Substitutions in a minibinder against an M20/M25/M40 family metallo-hydrolase

The target is an M20/M25/M40 family metallo-hydrolase from Eubacteriales.

Target sequence: MWEECRALQEYIVGLRRDLHQIPEVGKDLPETSAYVAAELDKIGIPYVRSEKDSGILAVIQGGKPGKTICLRVDMDALAITEATGLPFASRHVGCMHACGHDTHTAMLLGAGKVLWAHKDELDGTVRLMFQTAEEQSRGAEIMIENLN

Starting binder sequence: GRYIDEDGNIIIPPGDSYADFLEALFDVLRLIGILKDLIDKKFKVISDKYVLEVEATPDGYIITIKSKPENQ

In silico complex, binder last:
Amino acid sequence: MWEECRALQEYIVGLRRDLHQIPEVGKDLPETSAYVAAELDKIGIPYVRSEKDSGILAVIQGGKPGKTICLRVDMDALAITEATGLPFASRHVGCMHACGHDTHTAMLLGAGKVLWAHKDELDGTVRLMFQTAEEQSRGAEIMIENLN
Amino acid sequence: GRYIDEDGNIIIPPGDSYADFLEALFDVLRLIGILKDLIDKKFKVISDKYVLEVEATPDGYIITIKSKPENQ
């Protein structure tokens, strides 16, 4: 069992609440992608940004040989007005994370933090793919081509 | 603990925290490492709130984190 996972509960909650306040729609997610990139920088995980959209691909090279595991989430929100009244409600009029992509993105960052701390023990490579929904299948194909 | 349903999906008992989800994700990563060449099909890992869609590729695996649909 990874005891670091239990210690990250409040960290992930904080990330999710920050992301919930900055929902963005489509393939151009400048605030969302900047937030994710800044967090990857704080952790120290190397990453590249897509040239076509706001997608981000982070790479955790393990210390032992093995296969490549890709963990994938979407970062984009919906064009829905939030009327929840929450303290962390959307600050972008007419946009809301109603599909939970803020939660998925926060969870992947948390997973990345734990995996990075244990990278010397990993068998293979873990890739963290943060994508837009419009490019869900095509974006994964493009990122794989750019890294192969 | 975890069990496999009749369709081959891995079922995770109910959990209510991000930590429970991360433990489940890391258990899947261990299983894939142990069973590397034995898993050649798509399958799902299903919890109360989330689904991990696991797909084998020639070079490894793609695991997509999604929210559980209301009727699944």

All structures here, and every judgment that a change strengthens, weakens or maintains binding, come from computation rather than measurement.

1. Phe26→Tyr is predicted to be deleterious. On the binder's first helix, Phe26 sits against the target's Trp2, Cys5, Ala111, Val114 and Leu115. With tyrosine, the complex cannot be modelled reliably. This largely nonpolar pocket probably has neither room nor a partner for the added hydroxyl.

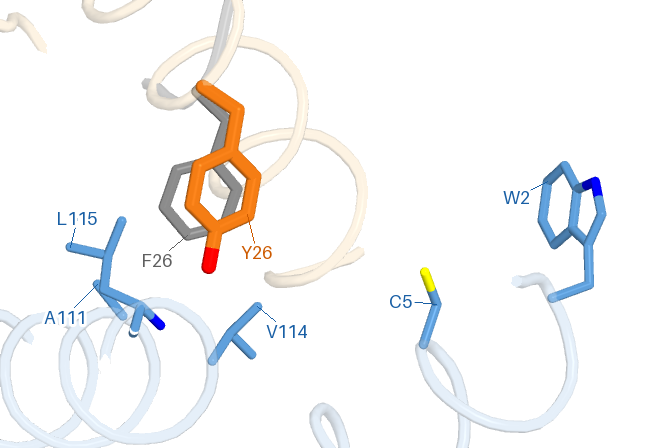
Phe26→Tyr, with the old side chain in gray, the new one in orange and target residues Trp2, Cys5, Ala111, Val114 and Leu115 in blue. In every panel, a dashed line is a polar contact in that particular model; only those that persist from model to model count as bonds in the text.

2. With Ile65→Gly, predicted affinity falls. Ile65, on the binder's fifth strand, pairs its backbone with target Arg72 and rests its side chain on Val73 and His104. The variant's placement is uncertain, but glycine plausibly both removes that packing and loosens the strand.

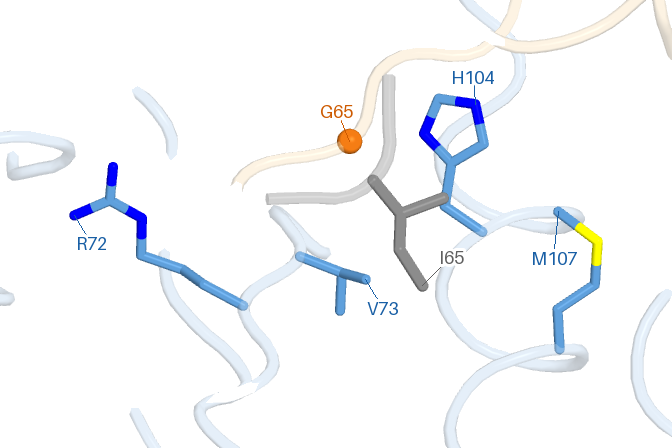
Ile65→Gly, laid onto the earlier design's pose, with target Arg72, Val73, His104 and Met107.

3. Ile63→Asn makes the modelled interaction weaker. On the same strand, Ile63 forms backbone hydrogen bonds with target Cys70 and Arg72 while its side chain meets Ile69 and Leu71. No dependable binding mode emerges with asparagine, whose amide would likely be costly to bury among these aliphatic groups.

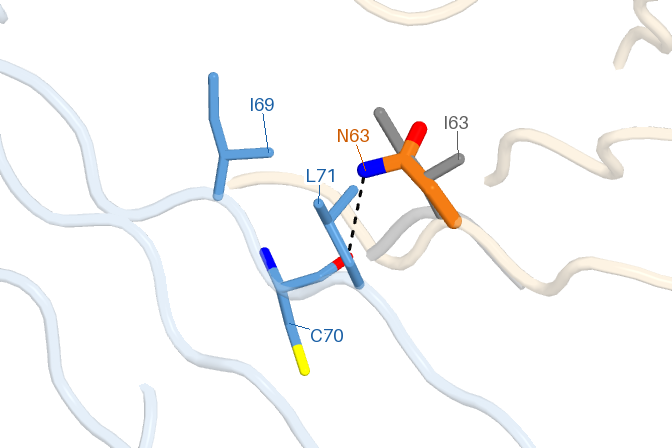
Ile63→Asn beside target Ile69, Cys70 and Leu71.

4. For Ala19→Gly + Asp37→Asn, computed binding goes down. Helical Ala19 touches target Arg6 and hydrogen-bonds through its backbone to Gln9, while Asp37, in a loop, forms a salt bridge with target Lys67. The variant has no well-defined position on the target. A more flexible helix or the missing charge could be responsible.

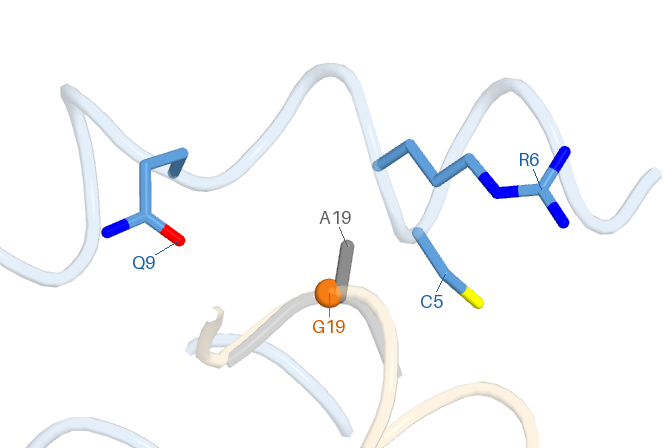
Ala19→Gly near target Cys5, Arg6 and Gln9.

5. Predicted affinity decreases with Tyr61→Leu. Tyr61, also on the fifth strand, pairs its backbone with target Thr68 and Cys70 and lays its ring against Lys67 and Ile69. The leucine variant cannot be placed with confidence, suggesting that the broad aromatic surface matters here.

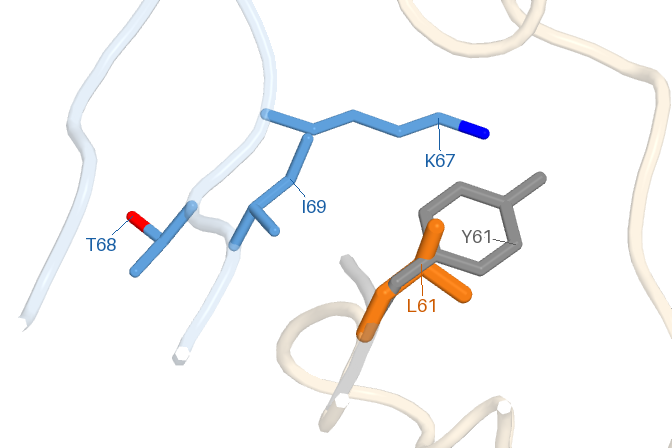
Tyr61→Leu with target Lys67, Thr68 and Ile69.

6. Gly33→Met is predicted to be beneficial. Gly33, in the first helix, has no persistent contact, whereas methionine reaches target Ile69. Binder Leu29 and Ile32 also gain contact with Ile69, and Leu29 with Leu115, although Arg30 leaves target Trp2. Methionine seems to fill a hydrophobic gap and may also steady the helix. This variant replaces the starting design as the incumbent, the best so far.

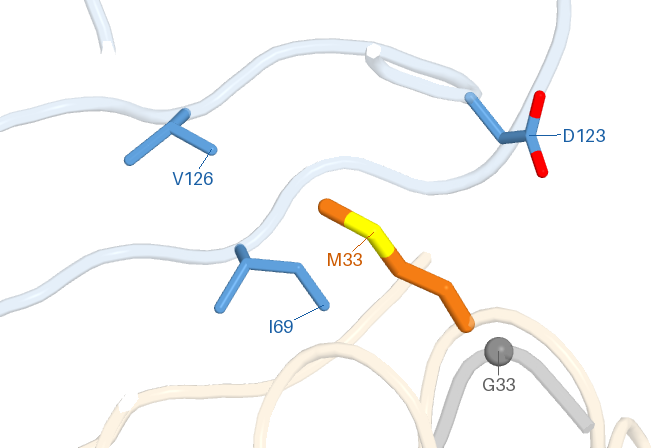
Gly33→Met among target Ile69, Asp123 and Val126.

7. Arg30→Leu lowers predicted affinity. The incumbent's Arg30 lies against target Met1, and leucine contacts Trp2 instead. That exchange does not itself explain the loss, though a long, charged side chain may better suit a site beside the target's amino terminus.

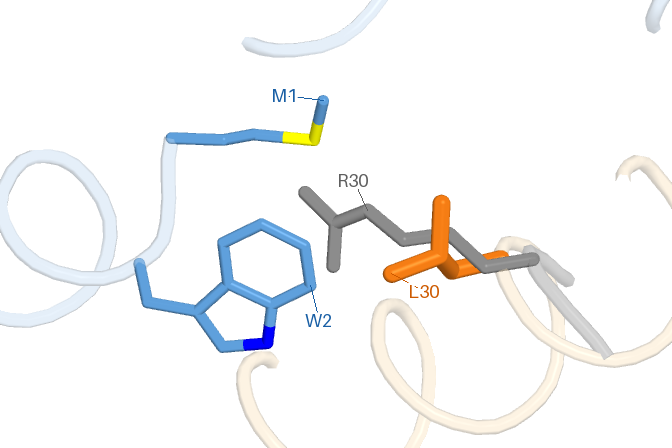
Arg30→Leu next to target Met1 and Trp2.

8. Leu22→Ile is predicted to be neutral. In the first helix, Leu22 contacts target Cys5, Ile12 and Ala111. Isoleucine keeps Ala111 and trades the others for Leu8 and Met107, while binder Glu23 loses a salt bridge to target Arg6. One set of hydrophobic contacts apparently compensates for the other, and the incumbent stays.

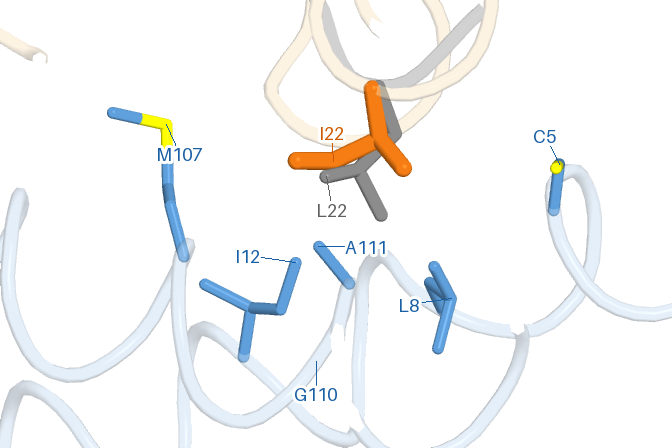
Leu22→Ile with target Cys5, Leu8, Ile12, Met107 and Ala111.

9. With Thr64→Gln, computed binding is essentially unchanged. Thr64, on the fifth strand, hydrogen-bonds to target Arg72. Glutamine does so too, and also lies along that residue and bonds to its backbone. Losses elsewhere may offset this, as binder Tyr50 parts from target His104 and Tyr61 from Lys67. Threonine is retained.

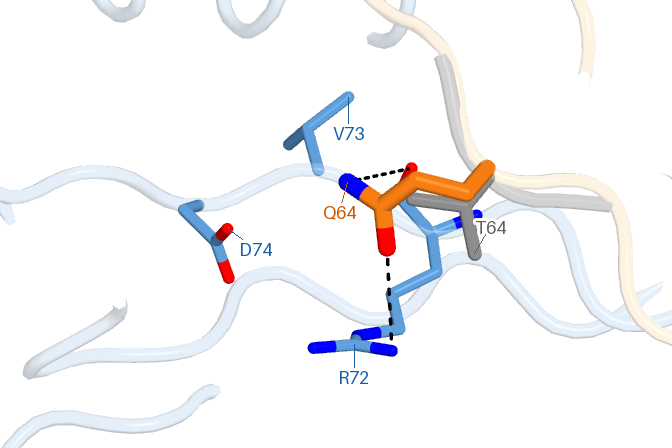
Thr64→Gln beside target Arg72, Val73 and Asp74.

10. Predicted affinity rises with Ile34→Lys + Tyr50→Asn. Helical Ile34 makes no lasting contact, but lysine forms a salt bridge with target Asp123, despite approaching the like-charged Lys64. On the fourth strand, Tyr50's packing against target Thr103, His104 and Met107 gives way to an asparagine hydrogen bond with His104. Binder Ser67 also gains a bond to the backbone of target Cys99. Either substitution could account for the gain, and both enter the incumbent.

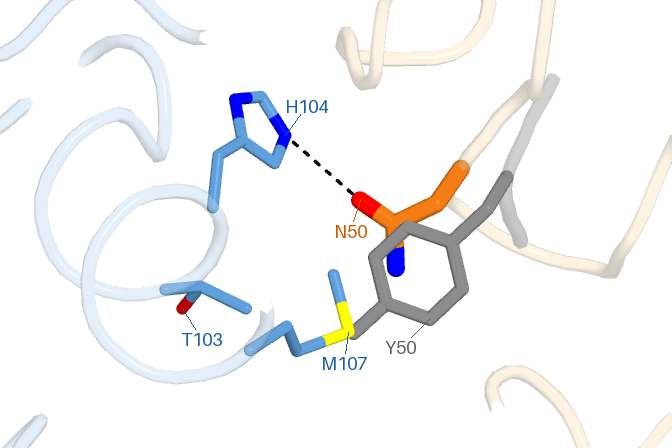
Tyr50→Asn near target Thr103, His104 and Met107.

11. Ile32→Leu + Ile39→Pro makes the modelled interaction stronger. Like isoleucine, Leu32 touches target Ile69 and hydrogen-bonds through its backbone to Lys67. Loop position 39 has no consistent contact before or after. The only new contact joins binder Leu29 to target Leu71, so the cause is unclear; leucine may favor the helix, or proline stiffen the loop. Both are carried forward.

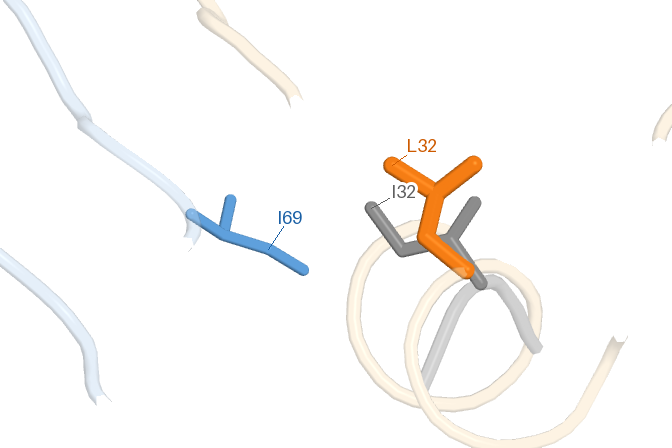
Ile32→Leu against target Ile69.

12. Glu23→His + Thr64→Asp is predicted to be deleterious. Helical Glu23 touches target Cys5 and forms a salt bridge with Arg6, and histidine gives up both for Trp2. Asp64 turns the hydrogen bond with target Arg72 into a salt bridge, and binder Ile62 also meets Arg72. The new ion pair may not repay the lost one, or aspartate may suit the strand poorly.

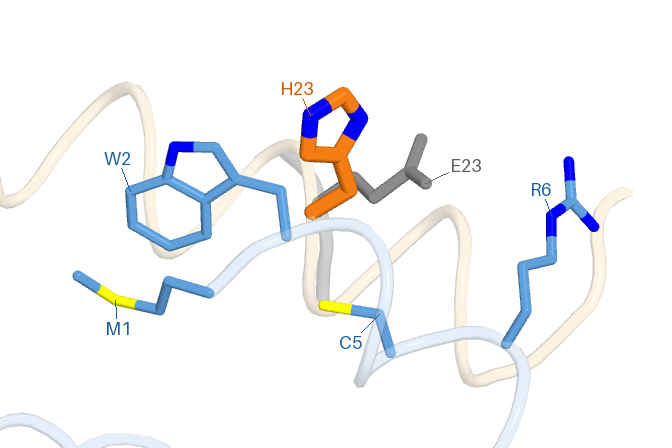
Glu23→His with target Met1, Trp2, Cys5 and Arg6.

13. Asp59→Ser leaves predicted affinity about the same. Asp59, in the loop before the fifth strand, shares a backbone hydrogen bond with target Thr68, whereas serine only grazes Lys67 and Thr68. This end of the strand pairing appears to contribute little. The incumbent keeps aspartate.

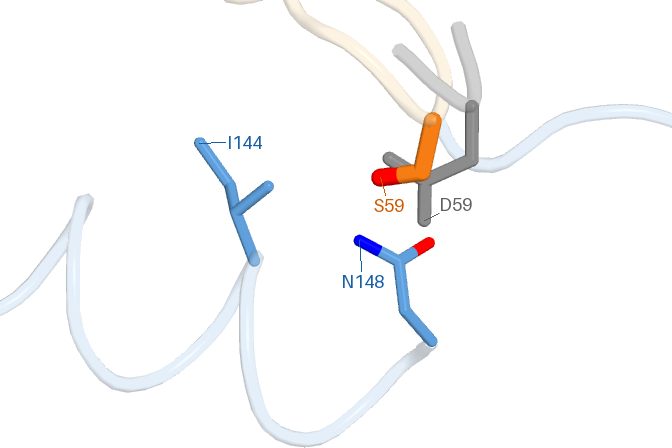
Asp59→Ser with target Ile144 and Asn148.

14. Computed binding goes down for Leu25→Ile + Phe43→Ile. Helical Leu25 rests on target Leu71, which isoleucine scarcely reaches. Position 43, on the third strand, makes no regular target contact with either residue. Binder Ile62 gains target Arg72, but Ser67 loses its backbone bond to His104. Looser interface packing or a disturbed binder fold could each explain the result.

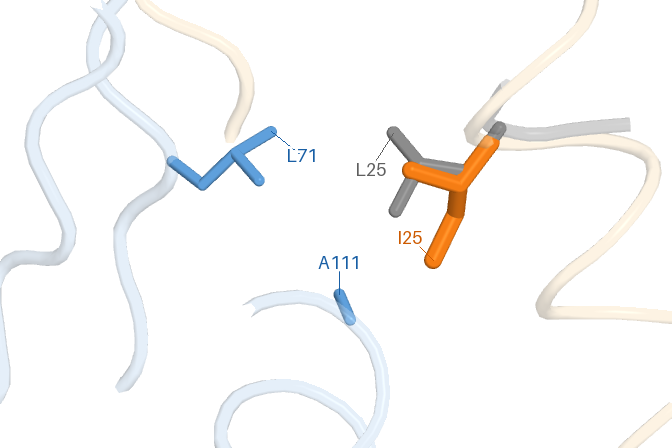
Leu25→Ile near target Leu71 and Ala111.

15. With Leu22→Ser + Leu35→Met, the modelled interaction gets weaker. Leu22 nestles against target Cys5, Ile12 and Ala111, while the small, polar serine only brushes Cys5, Leu8 and Ile12. Met35 preserves the loop's backbone bond to target Lys67, and binder Phe26 gains target Met1. An underfilled pocket at position 22 is the likelier cause, though it is not tested separately.

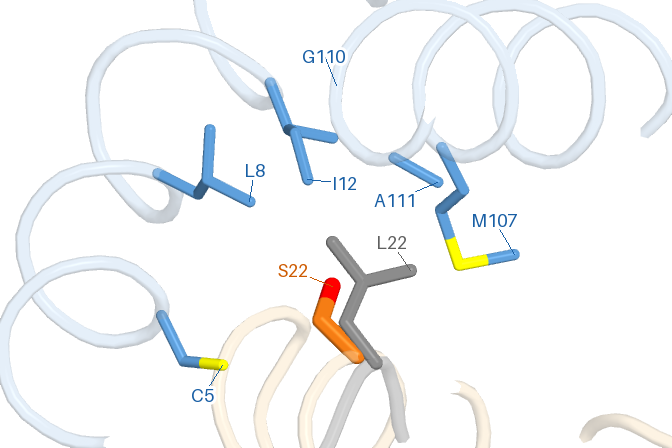
Leu22→Ser among target Cys5, Leu8, Ile12 and Ala111.

16. Phe26→Ile increases predicted affinity. Isoleucine keeps the contacts with target Trp2, Cys5, Ala111 and Leu115 but not Val114. Binder Ala19 gains packing with target Gln9, Leu29 with Val126 and Met33 with Gly124, while Leu25 leaves Leu71 and Leu32 leaves Ile69. A smaller nonpolar side chain may let the helix settle better, consistent with the predicted loss for bulkier tyrosine. This variant becomes the incumbent.

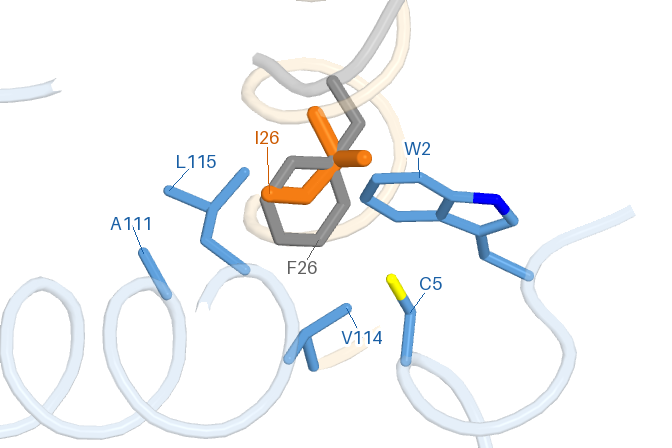
Phe26→Ile with target Trp2, Cys5, Ala111, Val114 and Leu115.

17. For Leu29→Glu + Ile63→Lys, predicted affinity falls sharply. Leu29 contacts target Ile69, Leu71, Leu115 and Val126, and Ile63 meets Ile69 and Leu71 from the paired strand. No trustworthy arrangement of the complex is found for the variant. Burying charges in this shared hydrophobic patch is probably the cost, though its division between the substitutions is unknown.

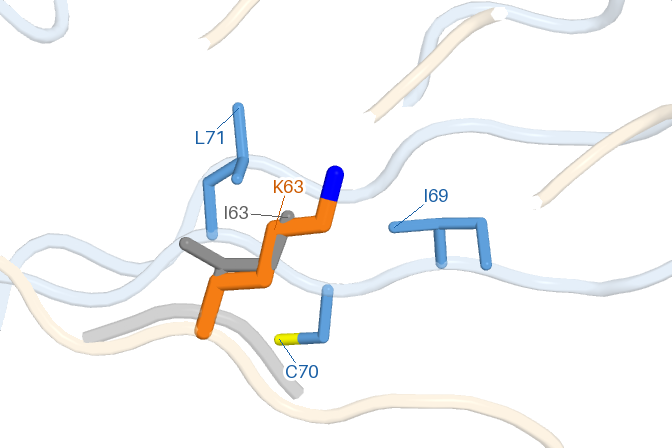
Ile63→Lys beside target Ile69, Cys70 and Leu71.

18. Leu22→Ile + Asn50→Asp is predicted to be deleterious. Leu22 now contacts target Cys5, Leu8, Ile12, Gly110 and Ala111, whereas isoleucine meets just Met107 and Ala111. Asp50 keeps the hydrogen bond to target His104. Binder Glu23 gains target Cys5 and Leu25 regains Leu71, but Ala19, Asp20 and Glu23 all lose their hold on target Arg6. Isoleucine was neutral in an earlier background, so either the added charge or the changed context may be responsible.

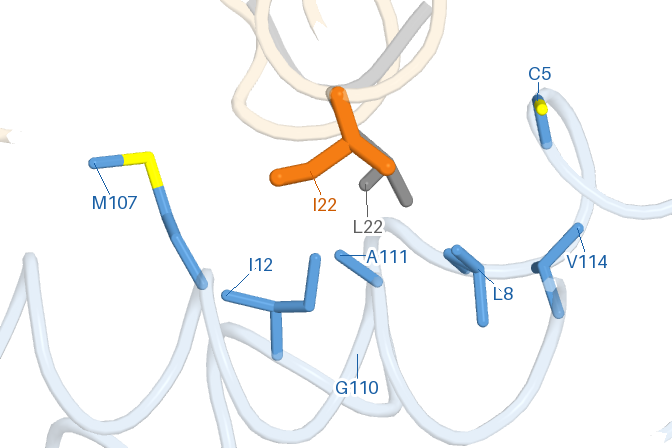
Leu22→Ile with target Cys5, Leu8, Ile12, Met107, Gly110 and Ala111.

19. Predicted affinity decreases with Leu22→Thr + Lys66→Gln. Threonine retains target Leu8, Ile12 and Ala111 but loses Cys5 and Gly110. Position 66, on the fifth strand, only skims target His104 with either residue. Binder Ser17, Ala19 and Leu25 gain contacts with target Gln9, Leu8 and Leu71, respectively, yet the Ala19 contact and the salt bridges with Arg6 again disappear. The shorter, more polar residue at 22 is the likelier cause, although Gln66 cannot be excluded.

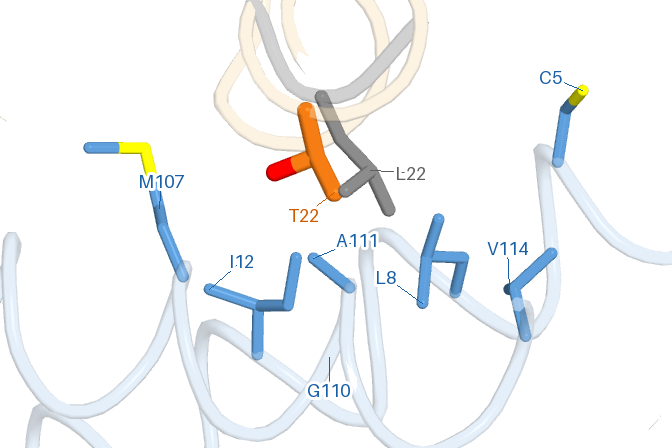
Leu22→Thr among target Cys5, Leu8, Ile12, Gly110 and Ala111.

The best design overall is variant 16, which is predicted to bind far more strongly than the starting design and has a confidently modelled interface. It carries Phe26→Ile + Ile32→Leu + Gly33→Met + Ile34→Lys + Ile39→Pro + Tyr50→Asn.

Final binder sequence: GRYIDEDGNIIIPPGDSYADFLEALIDVLRLLMKLKDLPDKKFKVISDKNVLEVEATPDGYIITIKSKPENQ

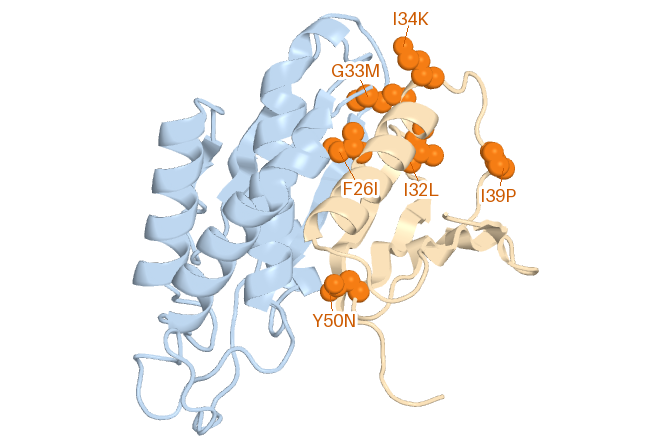
The whole final complex, with the target in pale blue, the binder in pale orange and the side chains that differ from the start as orange spheres.

For this target, the predictions favor a binder that lays a helix across a hydrophobic surface and pairs a strand with target residues Thr68 to Arg72. On the helix, they favor leucine at 22, where isoleucine is at best neutral, a compact nonpolar residue such as isoleucine at 26, leucine at 29 and methionine at 33. Binder Tyr18 and Phe21 also cover target Met107, but were never varied. On the strand, the preference is for an aromatic ring at 61 and isoleucine at 63 and 65.

Around this core, the favored design places polar partners: Asp20 and Glu23 for target Arg6, Lys34 for Asp123, Thr64 for Arg72, and Asn50 and Ser67 for His104. Their individual contributions are not established. Binder position 59 tolerates serine and 64 tolerates glutamine.

The predictions argue against tyrosine at 26, leucine at 30 or 61, glycine at 65 and asparagine at 63. Paired substitutions further suggest avoiding small polar residues at 22, charges at 29 and 63, and changes that break the salt bridges to target Arg6.